Recognition of a helix end and its adjoining loop by a nanobody

Where a helix gives way to a loop, backbone groups lose their regular partners and lie exposed among charged and nonpolar side chains. A binder must make up for the water it displaces from this mixed surface. Here the site belongs to a 2'-5' RNA ligase family protein, and the binder is a 119-residue nanobody.

Target sequence: MYLVHTHLELPSGEELPQNIRALVRSAIVSRDLVEHVAVHPTPPSHLTLGFYLLTESLDEAEERAVRVCHRLLCDVPQLATARLTGAGVPLMPLAFAPHRVD

Starting nanobody sequence: QVQLQESGGGLVQAGGSLRLSCAASGYDFSSLMMGWYRQAPGKEREFVAAISRLGNTNYADSVKGRFTISRDNAKNTVYLQMNSLKPEDTAVYYCAAKVPREEHLSRYWGQGTQVTVSS

A model of the two together, with the target as the first chain:
Amino acid sequence: MYLVHTHLELPSGEELPQNIRALVRSAIVSRDLVEHVAVHPTPPSHLTLGFYLLTESLDEAEERAVRVCHRLLCDVPQLATARLTGAGVPLMPLAFAPHRVD
Amino acid sequence: QVQLQESGGGLVQAGGSLRLSCAASGYDFSSLMMGWYRQAPGKEREFVAAISRLGNTNYADSVKGRFTISRDNAKNTVYLQMNSLKPEDTAVYYCAAKVPREEHLSRYWGQGTQVTVSS
């Protein structure tokens, strides 16, 4: 299982809605093949989504995370003005393999 | 390539109503997030309303309760019903489309339609 973060940013002067966690979770569908989504708002305008993905490779996990994130940007109208600013694995202490979460 | 054409703008008295339409072509309309933005003279373009492909909506606080966004997928058209219009609603209104494909995750714009609300 892989954890991939995506970073979203609203334009200057716009704020995330208080219910953004519920909005994102309700927009995830079984076809997305996402085991879990962690929603981390950093008010006022930044949002990190952590996607937990069962894939054969990290490259496949990153591609899926970006694809699901792009769909959310089209399915969650409260994110209509948002941009995807980054995708990747989180920085972690190197006690274990940095990209796997079992 | 998404092409957007707005219509329905004009001059209206304060308290009146207008309905804007935006016809979309060049992409599967049922997959698009559609929206309306506006730009008054000397101001930045601002968000007005958005509607997802599933019909979920979001509005700017300044228009909630007065404006309604809707879509007709059979006609490839998004609408903005504007009621209780105020002089501060005077602006050029732009239709926008957001494409879900990775290569087209950008916003497409119409040419705009003028709405003028007289006091």
């Amino acid at each position: 299982m892989y954890l991939v973060h995506t970073h979203l940013e609203l334009p200057s002067g716009e704020e995330l809605p208080q219910n953004i966690r519920a909005l994102v979770r309700s927009a995830i569908v079984s076809r997305d093949l996402v085991e879990h989504v962690a929603v981390h708002p950093t008010p006022p305008s930044h949002l990190t989504l952590g996607f937990y993905l069962l894939t054969e490779s990290l490259d496949e996990a990153e591609e899926r995370a970006v694809r699901v994130c792009h769909r959310l940007l089209c399915d969650v109208p409260q994110l209509a003005t948002a941009r995807l600013t980054g995708a990747g694995v989180p920085l972690m202490p190197l006690a274990f393999a940095p990209h796997r979460v079992d | 390539q998404v092409q957007l054409q707005e219509s329905g703008g004009g001059l209206v008295q304060a308290g009146g109503s207008l309905r804007l339409s935006c016809a979309a072509s060049g992409y599967d309309f049922s997959s698009l997030m559609m929206g309306w933005y506006r730009q008054a003279p000397g101001k930045e373009r601002e968000f007005v309303a958005a509607i997802s492909r599933l019909g979920n909506t979001n509005y700017a606080d300044s228009v909630k309760g007065r404006f309604t966004i809707s879509r007709d997928n059979a006609k490839n058209t998004v609408y903005l019903q504007m009621n209780s219009l105020k002089p501060e609603d005077t602006a050029v209104y732009y239709c926008a489309a957001k494409v879900p494909r990775e290569e087209h995750l950008s916003r497409y714009w119409g040419q705009g339609t003028q709405v003028t609300v007289s006091s």

Numbering runs sequentially along each chain rather than by an antibody scheme. All structures and outcomes are computed, so every shift in binding is a prediction and none is a measurement.

The target's helix carries Val66, Arg67, His70, Arg71, Leu73, Cys74 and Asp75, and its loop continues from Val76 to Thr81. The nanobody meets them with its framework and three binding loops, CDR1 to CDR3. Each trial alters the parent sequence, meaning the best nanobody so far.

Trial 1 is p.Arg53Lys/p.Thr57Ile/p.Glu102Asp/p.Arg107Ser. Binder Arg53 forms a salt bridge with target Asp75, and binder Arg107 hydrogen bonds to the backbone of target Ala80, while the other two residues only graze the site. After these changes, the binder is predicted to show a large loss in affinity relative to the parent sequence. No reliable complex emerges. Shortening either arginine may cost a polar contact, but the effects cannot be separated.

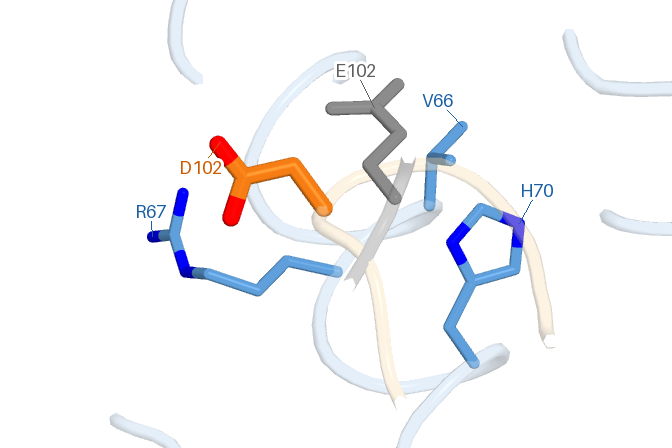
The p.Glu102Asp change, with the old side chain gray, the new one orange, and target Val66, Arg67 and His70 blue. The close-ups each come from a single predicted structure, whose polar contacts are dashed; only those that persist from model to model count as bonds in the text.

Trial 2, p.Ser52Lys, replaces a small CDR2 residue resting against target Asp75. Following this change, the nanobody is expected to bind far less tightly, and its placement is uncertain. Although lysine could in principle pair with aspartate, it is probably too long for this space.

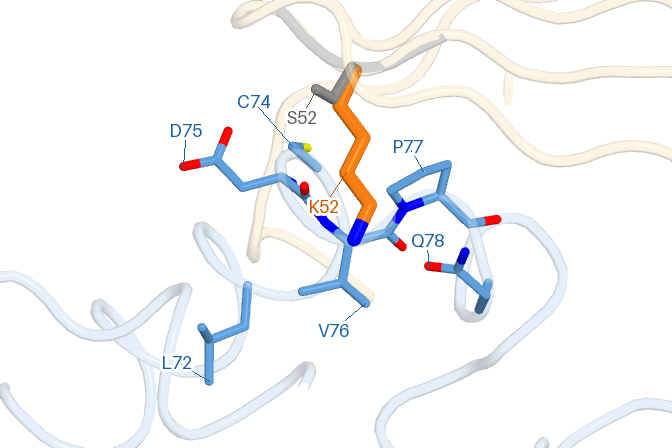
The p.Ser52Lys change beside target Cys74, Asp75, Val76 and Pro77.

Trial 3 is p.Met33Ala/p.Ser52Asn/p.Asn58Leu/p.Glu102Gly. Met33 of CDR1 lies against target Cys74, Asp75, Pro77 and Ala80. Binder Ser52 meets target Asp75, binder Asn58 meets target Pro77 and Gln78, and binder Glu102 skims the helix. In simulations of the complex, this variant is predicted to bind much less favorably than the parent sequence. It has no dependable structure, so lost packing around target Pro77 is only a possible cause.

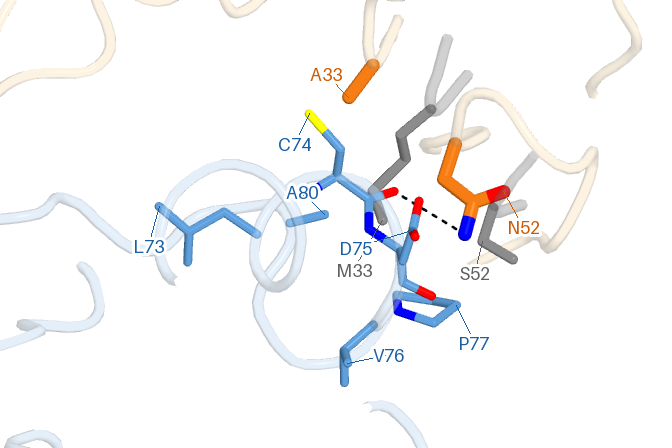
The p.Met33Ala/p.Ser52Asn changes near target Cys74, Asp75, Pro77 and Ala80.

Trial 4, p.Met33Trp, enlarges the methionine that spans the target's junction of helix and loop. After this change, the binder shows a steep fall in predicted affinity. No trustworthy arrangement is found, perhaps because a rigid indole cannot follow the contour that a flexible methionine fits.

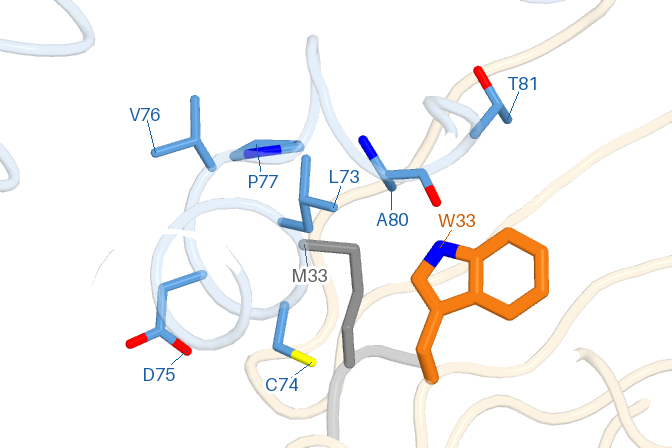
The p.Met33Trp change among target Cys74, Asp75, Pro77 and Ala80.

Trial 5 is p.Asn56Val/p.Thr57Ser/p.Lys98Ala/p.Glu102Ser. Lys98 of CDR3 leans on target Cys74 and hydrogen bonds to the backbone of target Leu79 and Ala80. Binder Asn56 contacts target Pro77, and the other two residues are peripheral. Following these changes, the nanobody is predicted to bind far less tightly. The complex is poorly defined. Losing the lysine's ammonium group, a good partner for exposed carbonyls, is a plausible cause, though it is not tested alone.

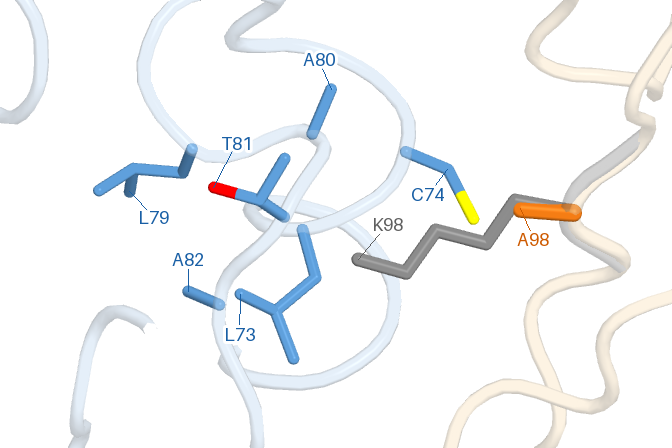
The p.Lys98Ala change facing target Cys74, Leu79 and Ala80.

Trial 6 takes p.Met33Ala by itself, trimming the side chain that reaches target Cys74, Asp75, Pro77 and Ala80. In complex with the target, the variant is computed to bind much less favorably than the parent sequence. It finds no convincing position, which suggests that this particular parent depends on the methionine's packing.

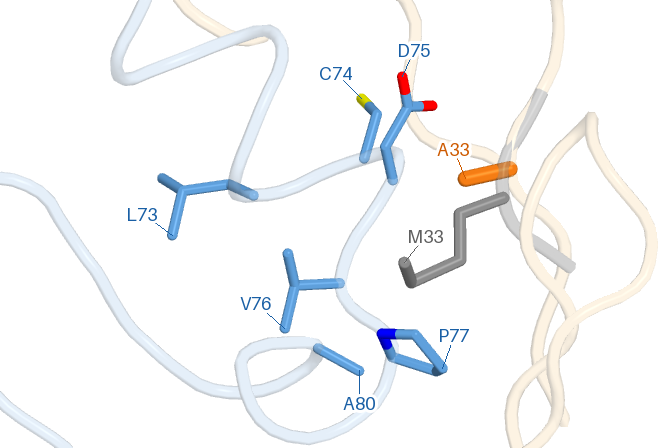
The p.Met33Ala change opposite target Cys74, Asp75, Pro77 and Ala80.

Trial 7, p.Arg107Phe, exchanges the CDR3 arginine bonded to the backbone of target Ala80. After this change, the binder is expected to lose a great deal of affinity. The new contacts cannot be read with confidence, but a phenyl ring donates no hydrogen bond and probably suits exposed backbone poorly.

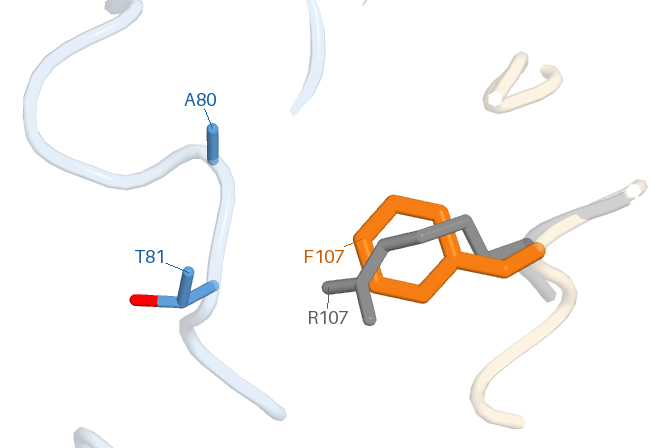
The p.Arg107Phe change beside target Ala80 and Thr81.

Trial 8, p.Glu102Thr, alters a CDR3 residue that brushes target Val66 and His70. Following this change, the nanobody is predicted to bind about as tightly as the parent sequence. The threonine rests on target Arg67, apparently adding little, and the starting sequence remains the parent.

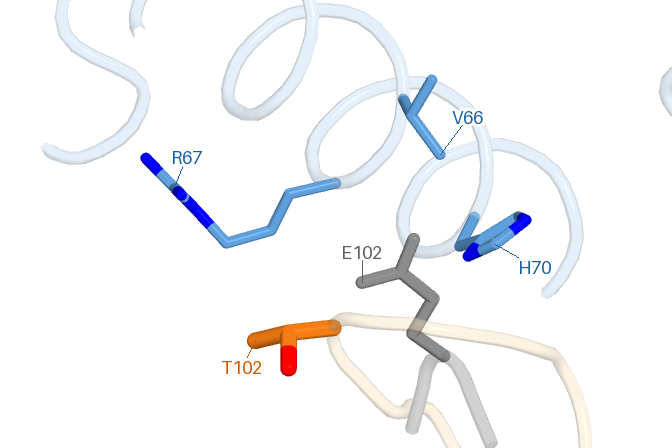
The p.Glu102Thr change near target Val66, Arg67 and His70.

Trial 9, p.Glu103Thr, replaces the neighboring glutamate, which has no steady target contact. In simulations, this variant is predicted to bind more favorably, and it becomes the parent sequence. The threonine only skims target His70, so contacts do not explain the gain. An effect on the charge or shape of CDR3 is possible.

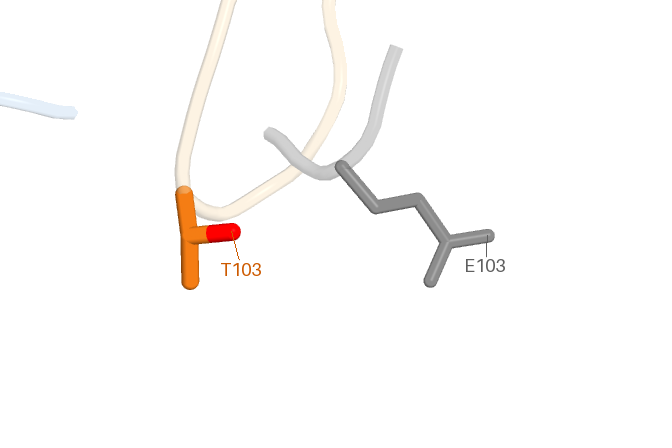
The p.Glu103Thr change, with no target residue near enough to be drawn.

Trial 10, p.Ser52Asn, modestly lengthens the residue lying against target Asp75. After this change, the binder shows a large gain in predicted affinity, and the variant becomes the parent sequence. The asparagine hydrogen bonds to the backbone of target Asp75 and sits against target Pro77. Binder Met33, Ala50 and Leu105 gain contacts with target Val76, Pro77 and Cys74, respectively. Binder Arg53 loses its packing against target Asp75 but also escapes the like charges of target Arg31 and Arg71. The amide probably reaches backbone that serine cannot, without the length of lysine. The same change appears in trial 3, where its companions may have masked its value.

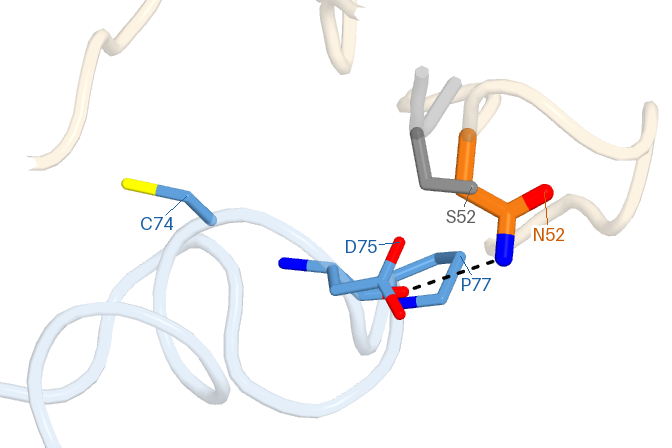
The p.Ser52Asn change beside target Cys74, Asp75 and Pro77.

Trial 11, p.His104Thr, concerns a CDR3 residue in glancing contact with target His70. Following this change, the nanobody is expected to bind less tightly, so the parent stands. The threonine keeps that faint contact. Binder Arg107 gains a hydrogen bond to the backbone of target Ala80, but binder Ala50 and Leu105 lose their newly acquired packing, which suggests an indirect cost.

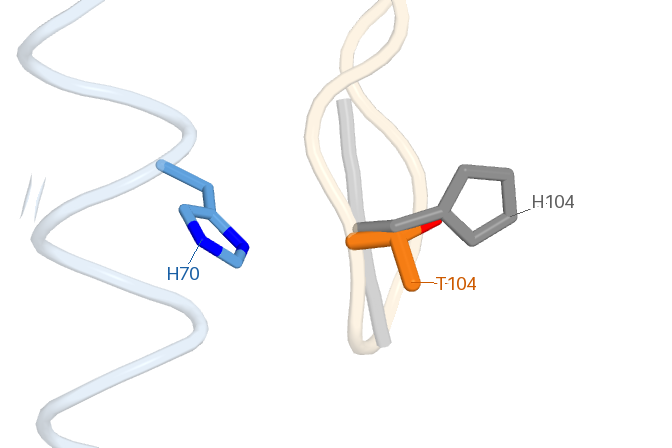
The p.His104Thr change near target His70.

Trial 12 is p.Thr57Ser/p.Pro100Ser/p.Glu102Gly/p.His104Thr. In the parent, binder Thr57 makes a backbone hydrogen bond to target Gln78, and binder Pro100 lies on target Arg71 and Cys74. Binder Glu102 and His104 graze target Arg67 and His70, respectively. In the modelled complex, the variant is predicted to bind more favorably, and all four changes pass into the parent sequence.

Binder Ser100 now rests on target His70, while the other new residues make only light contact. Binder Thr103 gains packing against target Val66 and a backbone hydrogen bond to target His70, and binder Asn52 settles against target Asp75. Some contacts with target Pro77 and Ala80 are lost. Removing a proline and adding a glycine may let CDR3 fit along the helix, but no single change can take the credit, and p.His104Thr alone is predicted to be unfavorable.

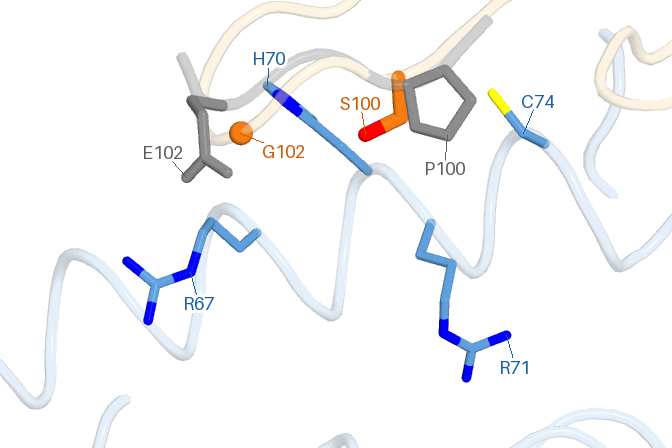
The p.Pro100Ser/p.Glu102Gly changes alongside target Arg67, His70, Arg71 and Cys74.

Trial 13, p.Asn58Ser, shortens a CDR2 residue that contacts target Pro77 and Gln78. After this change, the binder is predicted to show roughly the affinity of the parent sequence, which is kept. Serine preserves both contacts, and binder Phe47 gains one with target Ala80, so the amide seems dispensable.

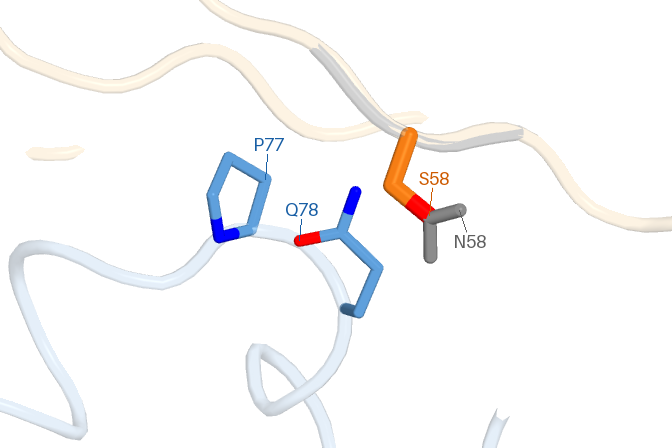
The p.Asn58Ser change beside target Pro77 and Gln78.

Trial 14, p.Ser100Gln, extends the residue resting on target His70. Following this change, the nanobody is expected to bind about as tightly as before, and serine stays. The glutamine lies against target His70 and Arg71 and hydrogen bonds to the backbone of target Arg67 and Arg71. These bonds may merely repay the cost of dehydrating and ordering a longer side chain.

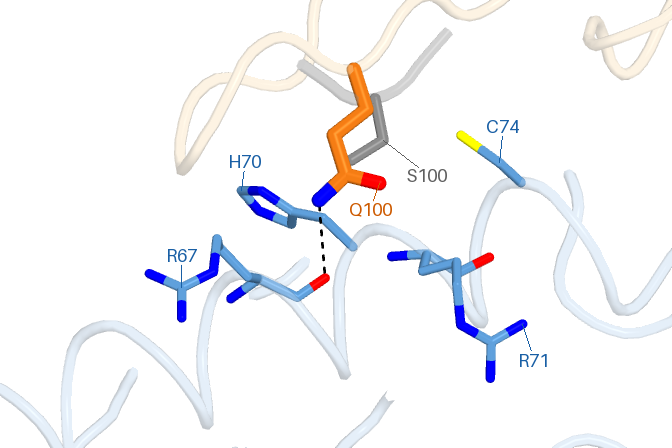
The p.Ser100Gln change facing target Arg67, His70, Arg71 and Cys74.

Trial 15 applies p.Met33Ala to the present parent, whose methionine touches target Cys74, Asp75, Val76, Pro77 and Ala80. In simulations, the variant is predicted to bind about as favorably as the parent sequence, and it is not carried forward. Alanine reaches only target Cys74, and binder Tyr37 loses contact with target Thr81. The contrast with trial 6 suggests that the intervening CDR2 and CDR3 changes reduce reliance on the methionine.

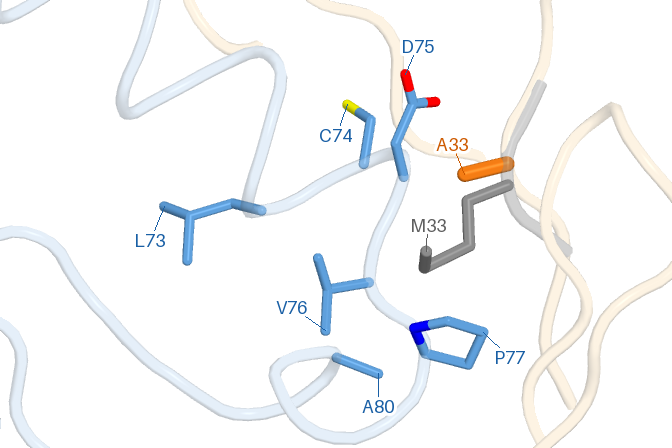
The p.Met33Ala change near target Cys74, Asp75, Val76, Pro77 and Ala80.

Trial 16 is p.Met33Ala/p.Ser57Thr/p.Ser100Phe/p.Thr103Asn. Besides the same methionine, it alters binder Ser57, which brushes target Pro77 and Gln78, and binder Ser100 and Thr103, which between them engage target Val66 and His70. After these changes, the binder shows a large loss in computed affinity, and the parent is retained. No credible complex results. Disturbing the helix contacts while removing the methionine may withdraw too much support at once.

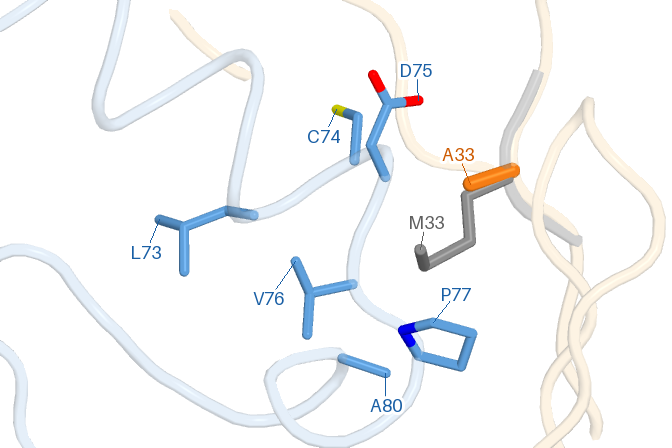
The p.Met33Ala change with target Leu73, Cys74, Asp75, Pro77 and Ala80.

The best design overall is that of trial 12, which is predicted to bind far better than the start and has a confidently modelled interface. It carries p.Ser52Asn/p.Thr57Ser/p.Pro100Ser/p.Glu102Gly/p.Glu103Thr/p.His104Thr.

Final nanobody sequence: QVQLQESGGGLVQAGGSLRLSCAASGYDFSSLMMGWYRQAPGKEREFVAAINRLGNSNYADSVKGRFTISRDNAKNTVYLQMNSLKPEDTAVYYCAAKVSRGTTLSRYWGQGTQVTVSS

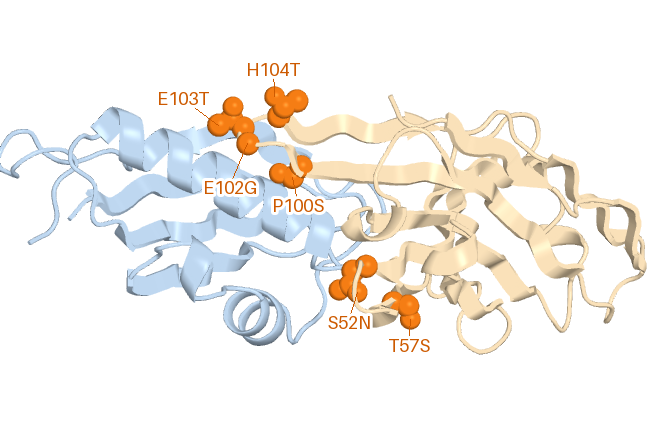
The whole final complex, with the target pale blue, the binder pale orange, and side chains that differ from the start as orange spheres.

The predictions favor a binder that offers hydrogen bonds to the target's backbone where helix turns to loop. Binder Asn52 serves target Asp75, binder Lys98 serves target Leu73 and Ala80, and binder Arg107 also reaches target Ala80, while binder Arg53 adds a salt bridge to target Asp75. Packing surrounds these bonds: the binder's flexible Met33 covers the junction, its Asn58 (or a serine) meets target Pro77 and Gln78, and its aromatic Tyr37 and Phe47 meet target Thr81. Along the helix, the favored binder has Thr103, Leu105, and serine or glutamine at position 100.

The predictions argue against lysine at binder position 52, tryptophan at 33, phenylalanine at 107, and threonine at 104 on its own. Alanine at 33 appears tolerable only when the rest of the interface is well supported.